A minibinder for L-rhamnose mutarotase

A tryptophan on a loop was the landmark of our site on L-rhamnose mutarotase from Propionibacteriaceae, the target of a 91-residue minibinder. Every structure and binding effect described here was predicted by computation, not measured.

Target sequence: MPRYCLRGQVRPDQVAEYRRVHTEVWPEMLAALRDAGWHDYSLYVGDDGVLVGFVSTDAGDDLDAIQRRVQGPVNDRWQRSVAALFASEGAPDQAWQVLPEVFHLD

Starting binder: SAEEKIRELLRELWKLINKVAGKNDEALDALIDINIIFYEILDLHMSGAPREKFEKAFEEAREIIEAHKKYPILDDAKEIYDRMYDTVFNN

A model of the two together, with the target as the first chain:
């Protein structure tokens, strides 16, 4: 199953708020991610605001496909509701940097 | 501090957002727009912006509240708005 590493940046002064809002992600946002094919999706944020995500897809899918499928009113509202916490302008999920894998151990 | 109070009010607004998420899309959209404005107010405070910029931001938020006052949750948002205004202009 393909797996991707995503890098973003939370504003350092907003890290506590970022952590807090992710303790109560909307059930409909969770459903939208699941229905779009986001598997084993984990987000990690450091005290300096460095944000790292890992996500897997089904065989035959890729990151572009699951990013397209999650688009819609629920995701639009979620991204707008948290956009101020991020260093980048615009929707946070449009600002991911995809990092290439350089090592893997089974 | 004024910053701490602003952040407390942002957390209270987030609780209102969570109460209507998945239940009332129009109220949710209004609360999200207000939330965006309140983060702008935090940024204006942290940068020492002139009063005119705060007044413009508060007017925008007030207009959203007024346009959606048929939803009871916006009465709670108005209370948070009033406390935000007091925090910015009376501290």
């Amino acid at each position: 199953m393909p797996r991707y590493c995503l890098r973003g940046q939370v504003r350092p002064d907003q890290v506590a708020e970022y952590r807090r809002v992710h303790t109560e992600v909307w059930p409909e946002m969770l459903a939208a991610l699941r229905d779009a094919g986001w598997h084993d999706y984990s987000l990690y944020v450091g005290d300096d605001g460095v944000l790292v995500g890992f996500v897997s897809t089904d065989a035959g899918d890729d990151l572009d496909a699951i990013q397209r499928r999650v688009q819609g009113p629920v995701n639009d509202r979620w991204q707008r509701s948290v956009a101020a916490l991020f260093a980048s302008e615009g929707a946070p999920d449009q600002a991911w940097q995809v990092l290439p894998e350089v090592f893997h151990l089974d | 501090s004024a910053e701490e109070k602003i952040r407390e009010l942002l957390r209270e607004l987030w609780k209102l957002i969570n109460k209507v998420a998945g239940k009332n899309d129009e109220a949710l959209d209004a609360l999200i727009d207000i939330n965006i404005i309140f983060y702008e107010i935090l940024d204006l405070h942290m940068s020492g912006a002139p009063r005119e910029k705060f007044e413009k931001a508060f007017e925008e938020a007030r207009e959203i509240i007024e346009a959606h006052k048929k939803y009871p949750i916006l009465d709670d948002a108005k209370e948070i708005y009033d406390r935000m205004y007091d925090t910015v202009f009376n501290n």

That tryptophan was the target's W26, and the binder's I17, A21 and L28 gathered against it. Nearby, aspartates on binder helix 2 paired with the target's R77 and R80. Each mutant was built on the current lead, at first the starting binder, and compared with it.

1. R7W and R11F came together in binder helix 1. R7 had hydrogen-bonded to the target's Q14 and D13 backbone, while R11 lay against the like-charged target R20. In silico, the pair sharply lowered affinity and was dropped. W7 rested on target Q14 and E17, with a backbone hydrogen bond to R20, which F11 also touched. Aromatic packing apparently could not replace R7's polar bonds, though neither swap was tested alone.

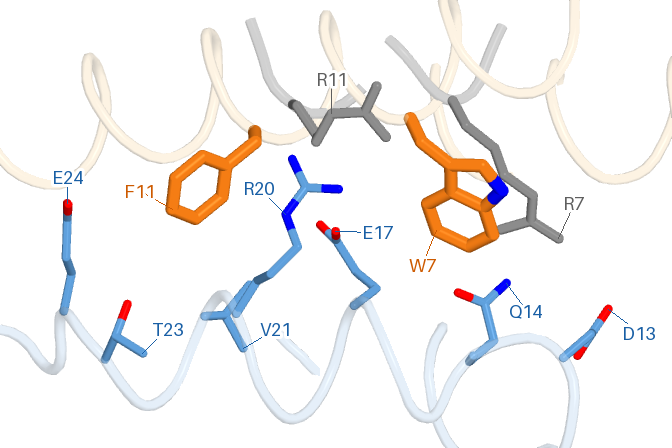
R7W and R11F near target D13, Q14, E17 and R20, with old side chains gray, new ones orange and target residues blue. In every panel, a dashed line is a polar contact in that particular model; some don't hold up in repeat predictions, and the text doesn't count them.

2. N35M, in binder helix 2, was paired with K69R in a loop. N35 had hydrogen-bonded to the backbone of target S81, and K69 had no lasting partner. Predicted binding improved, and this mutant became the current lead. M35 packed against S81, while R69 stayed unengaged. That packing may explain the gain, but the swaps were not separated.

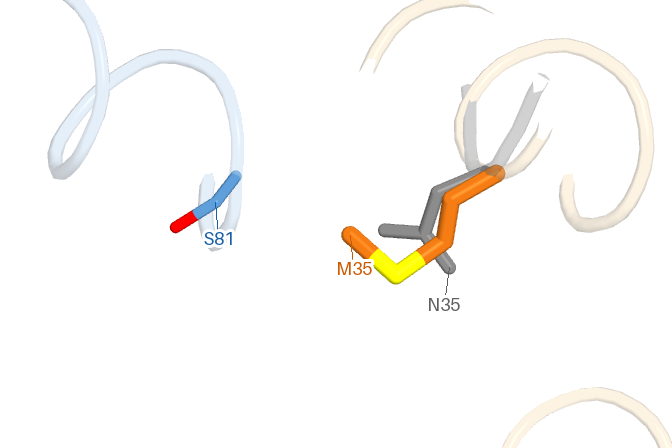
N35M beside target S81.

3. D25I replaced a helix 2 aspartate that had leaned on target R77 and formed a salt bridge with it. The computed consequence was weaker binding, so D25 stayed. Isoleucine still touched R77 but could not pair with its charge, which was probably the cost. Binder R7 also lost a salt bridge to target D13.

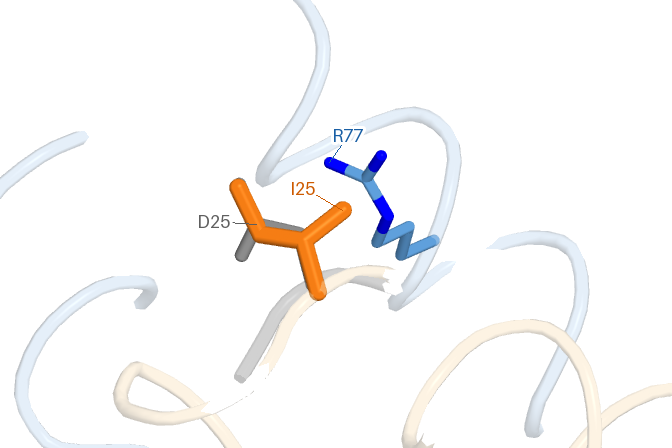
D25I beside target R77.

4. M35Q changed the helix 2 methionine resting on target S81. It appeared to improve binding in the model and joined the current lead. Glutamine packed against the same serine, so the contacts did not explain the gain. Perhaps a polar tip with similar reach better suited that neighbor.

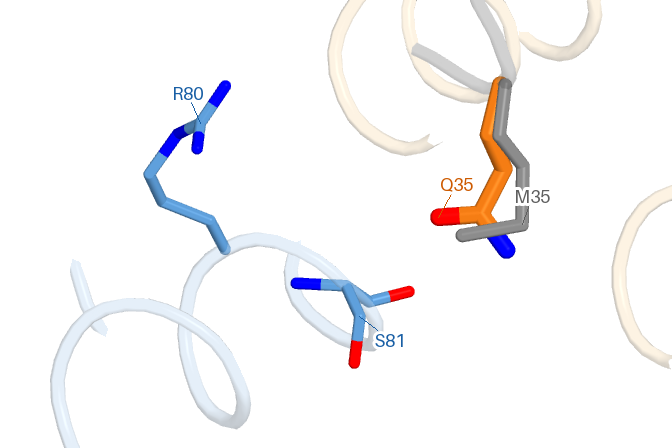
M35Q near target R80 and S81.

5. R62L altered a helix 3 arginine with no persistent target contact. In silico, affinity was essentially unaltered, and the swap was not kept. Leucine found no partner either, as one would expect away from the interface.

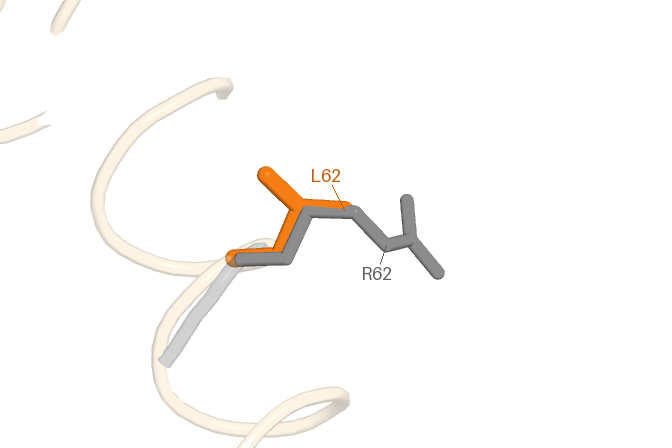
R62L, with no target residue near enough to draw.

6. A21I, in a binder loop, came with I36F in helix 2. A21 had sat against target W26, and I36 had only grazed target R80. Modelled binding deteriorated, and both were set aside. I21 reached target W26 and E28, and F36 met target A84. However, binder G22 lost its backbone hydrogen bond to E28, while binder L28 and D29 stopped packing against target W26 and R77, respectively. Bulk at either position may have unseated these neighbors.

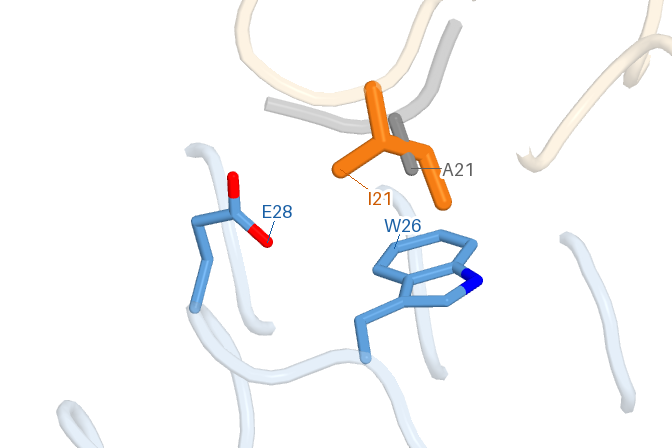
A21I near target W26 and E28.

7. R11Q neutralized the helix 1 arginine lying against target R20. The predicted result was that binding held about level, and the current lead stood. Glutamine kept the packing without the like charge, suggesting that the repulsion had cost little.

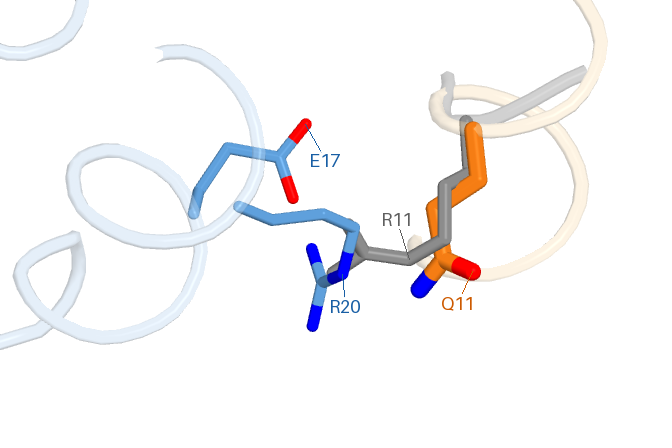
R11Q near target E17 and R20.

8. R7N shortened the helix 1 residue that had salt-bridged to target D13 and hydrogen-bonded to its backbone and to target Q14. The swap appeared to impair computed binding and was rejected. Asparagine scarcely reached Q14, and binder E3 now sat near the like-charged D13, although binder R11 gained packing against target E17. Arginine's length and charge probably both mattered.

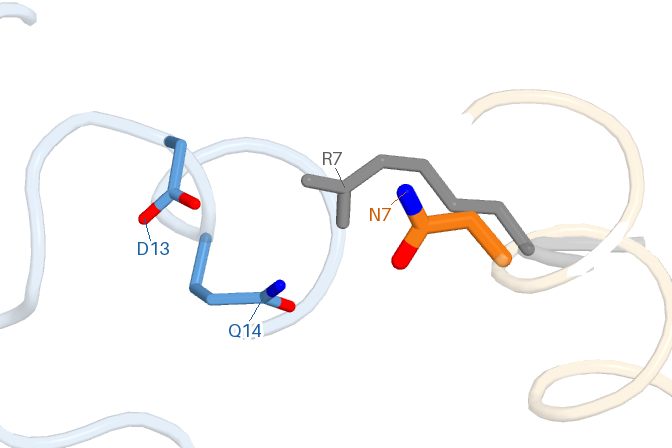
R7N near target D13 and Q14.

9. R7M was combined with D29E in helix 2. R7 had held target D13 and Q14, and D29 had salt-bridged to target R77 and R80. In silico, affinity fell steeply, and neither swap was retained. Methionine merely brushed Q14, while glutamate kept R77 but lost R80. Giving up charge pairs on both helices may have compounded the damage.

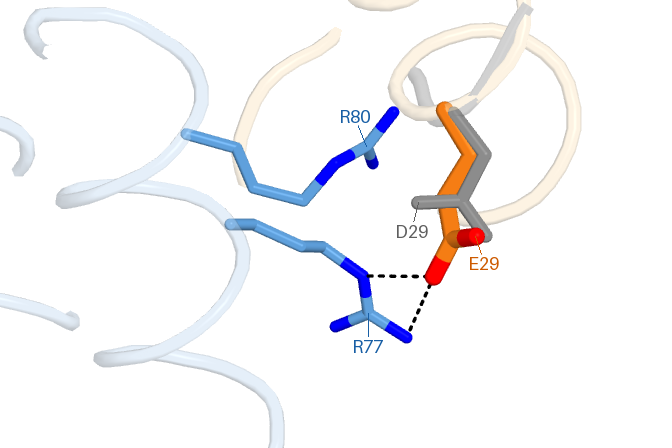
D29E near target R77 and R80.

10. Y39R and L42A both lay in helix 2. Y39 had covered target A84 and L85 and hydrogen-bonded to target E17, while L42 had skimmed target Q14. Predicted binding deteriorated greatly, so the current lead remained. R39 kept the packing but traded E17 for the backbone of target S81, and A42 made no stable contact. Binder W14 gained a hydrogen bond to target E24, but binder R7 lost those to target D13 and Q14. That indirect loss, from either swap, plausibly contributed.

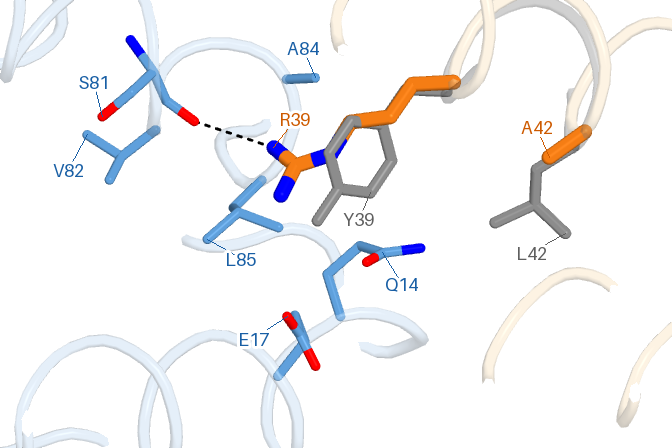
Y39R and L42A near target Q14, E17, S81, A84 and L85.

11. A21F put a ring in place of the loop alanine beside target W26. The modelled consequence was much weaker binding, and the mutant was discarded. Phenylalanine touched target W26, E28 and V74, and binder W14 also reached W26. Yet binder G22, L28 and D29 lost the same contacts as in mutant 6, suggesting that a large residue here wedged its neighbors away.

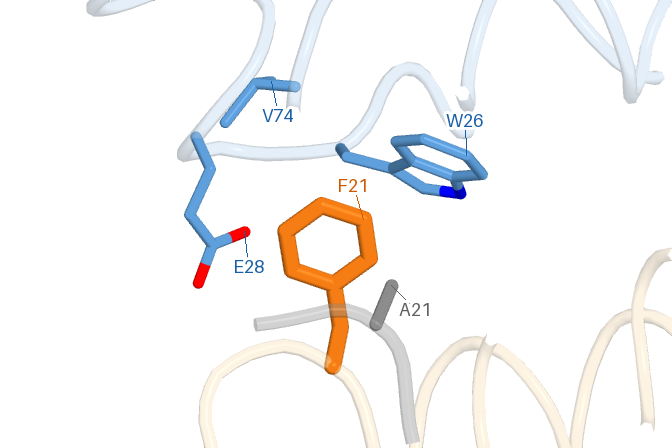
A21F near target W26, E28 and V74.

12. I32Y changed a helix 2 isoleucine nestled among target R77, R80 and S81. It appeared to impair predicted binding severely, and I32 stayed. The mutant could not be placed reliably on the target, leaving its contacts unknown. Tyrosine may simply have been too large for the space.

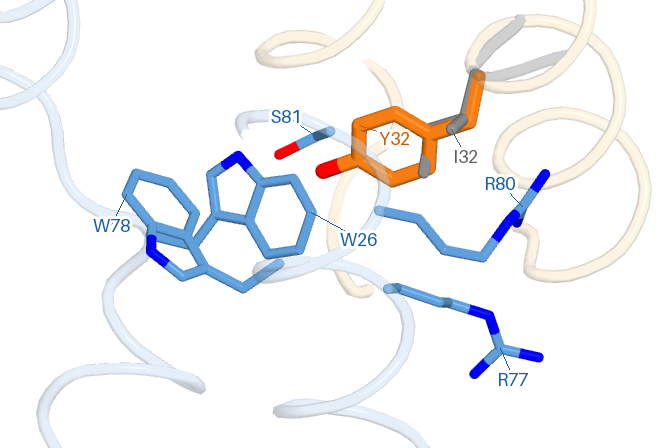
I32Y laid onto the earlier design's pose, near target W26, R77, W78, R80 and S81.

13. D43W replaced the helix 2 aspartate that had salt-bridged to the target's own R11. In silico, this lowered affinity, and it was not carried forward. Tryptophan settled against target A84, but so small a nonpolar partner probably did not repay the lost charge pair.

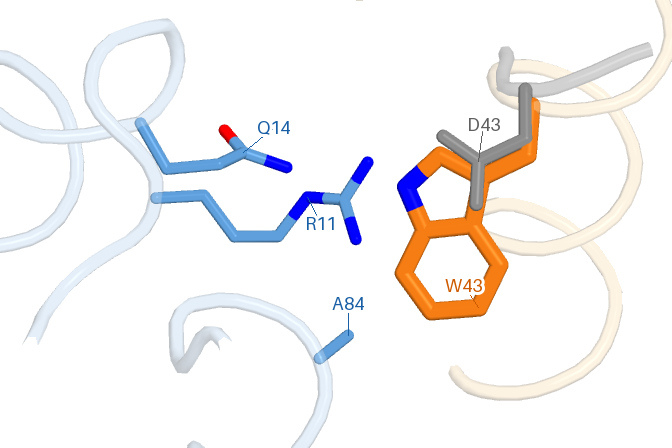
D43W near target R11, Q14 and A84.

14. D29Q exchanged the helix 2 aspartate bridging target R77 and R80 for a neutral amide. Computed binding deteriorated, so D29 remained. Glutamine lay against R77 without the salt bridges, and packing was lost between binder D25 and R77 and between binder Q35 and target S81. Taken with mutant 9, this suggested that a short acid best engaged both arginines.

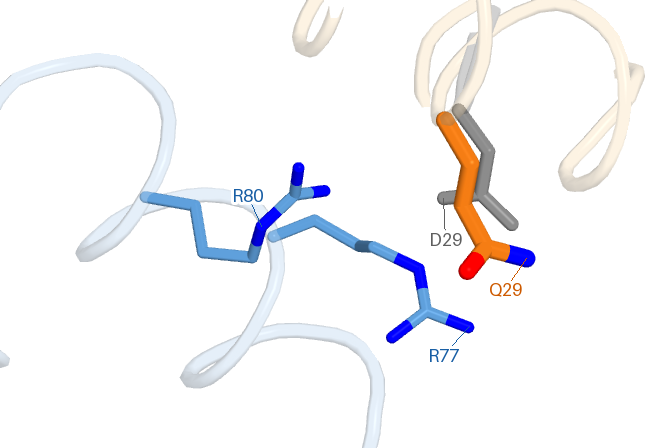
D29Q near target R77 and R80.

15. A21G removed the methyl group that the binder loop had rested on target W26. The predicted result was far weaker binding, and alanine was kept. Glycine made only glancing contact with target E28, binder L28 came off W26, and binder Q35 stopped packing against target S81. With larger residues also faring poorly, alanine seemed to fill this space without crowding it.

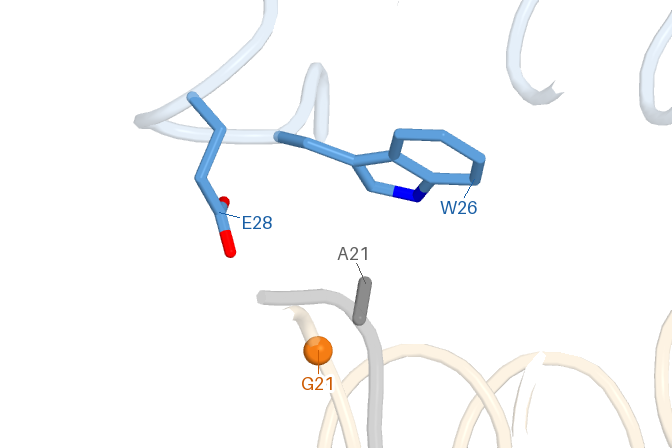
A21G near target W26 and E28.

16. W14R replaced the helix 1 tryptophan lying against target V21, W78 and S81. The swap appeared to improve modelled binding, and the mutant became the current lead. Arginine left W78, kept V21 and hydrogen-bonded to both the side chain and backbone of S81. Binder Q35 also switched from packing to a hydrogen bond with that backbone. The serine's oxygens were probably better served by polar donors than by a ring.

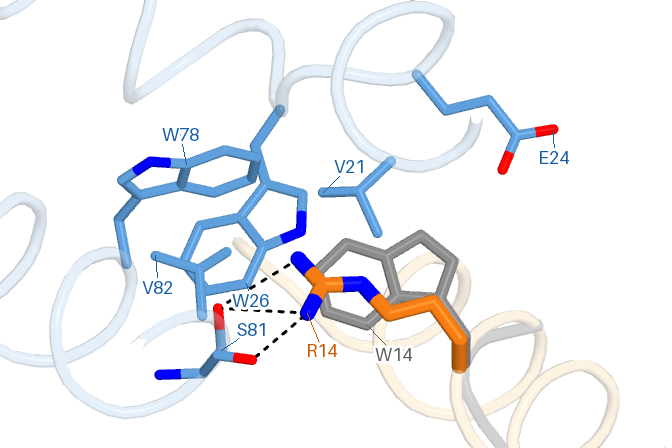
W14R near target V21, W78 and S81.

That mutant was the best overall. It carried W14R, N35Q (by way of methionine) and K69R, which was never tested alone, and it was predicted to bind far better than the start, with a confidently modelled interface.

Final binder: SAEEKIRELLRELRKLINKVAGKNDEALDALIDIQIIFYEILDLHMSGAPREKFEKAFEEAREIIEAHRKYPILDDAKEIYDRMYDTVFNN

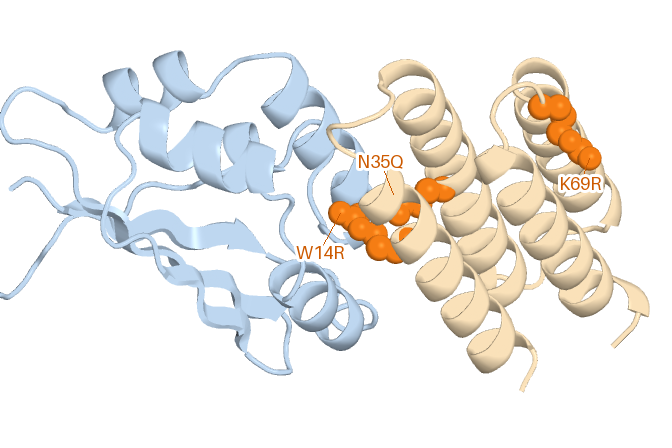
The final complex, with the target pale blue, the binder pale orange and side chains that differ from the start as orange spheres.

So what did this target want? The predictions favored complementary charges: arginine at binder position 7 for target D13 and Q14, aspartates at 25 and 29 for the target's R77 and R80 patch, and another at 43 for target R11. Around target S81 they favored long hydrogen-bond donors, arginine at binder position 14 and glutamine at 35. Packing was best with alanine at 21 against target W26, isoleucine at 32 and, less certainly, tyrosine at 39 over target A84 and L85. Binder positions 11 and 62 each tolerated a neutral replacement. The predictions argued against trading salt bridges for nonpolar contact, putting a large ring at 32, and making position 21 either larger or smaller.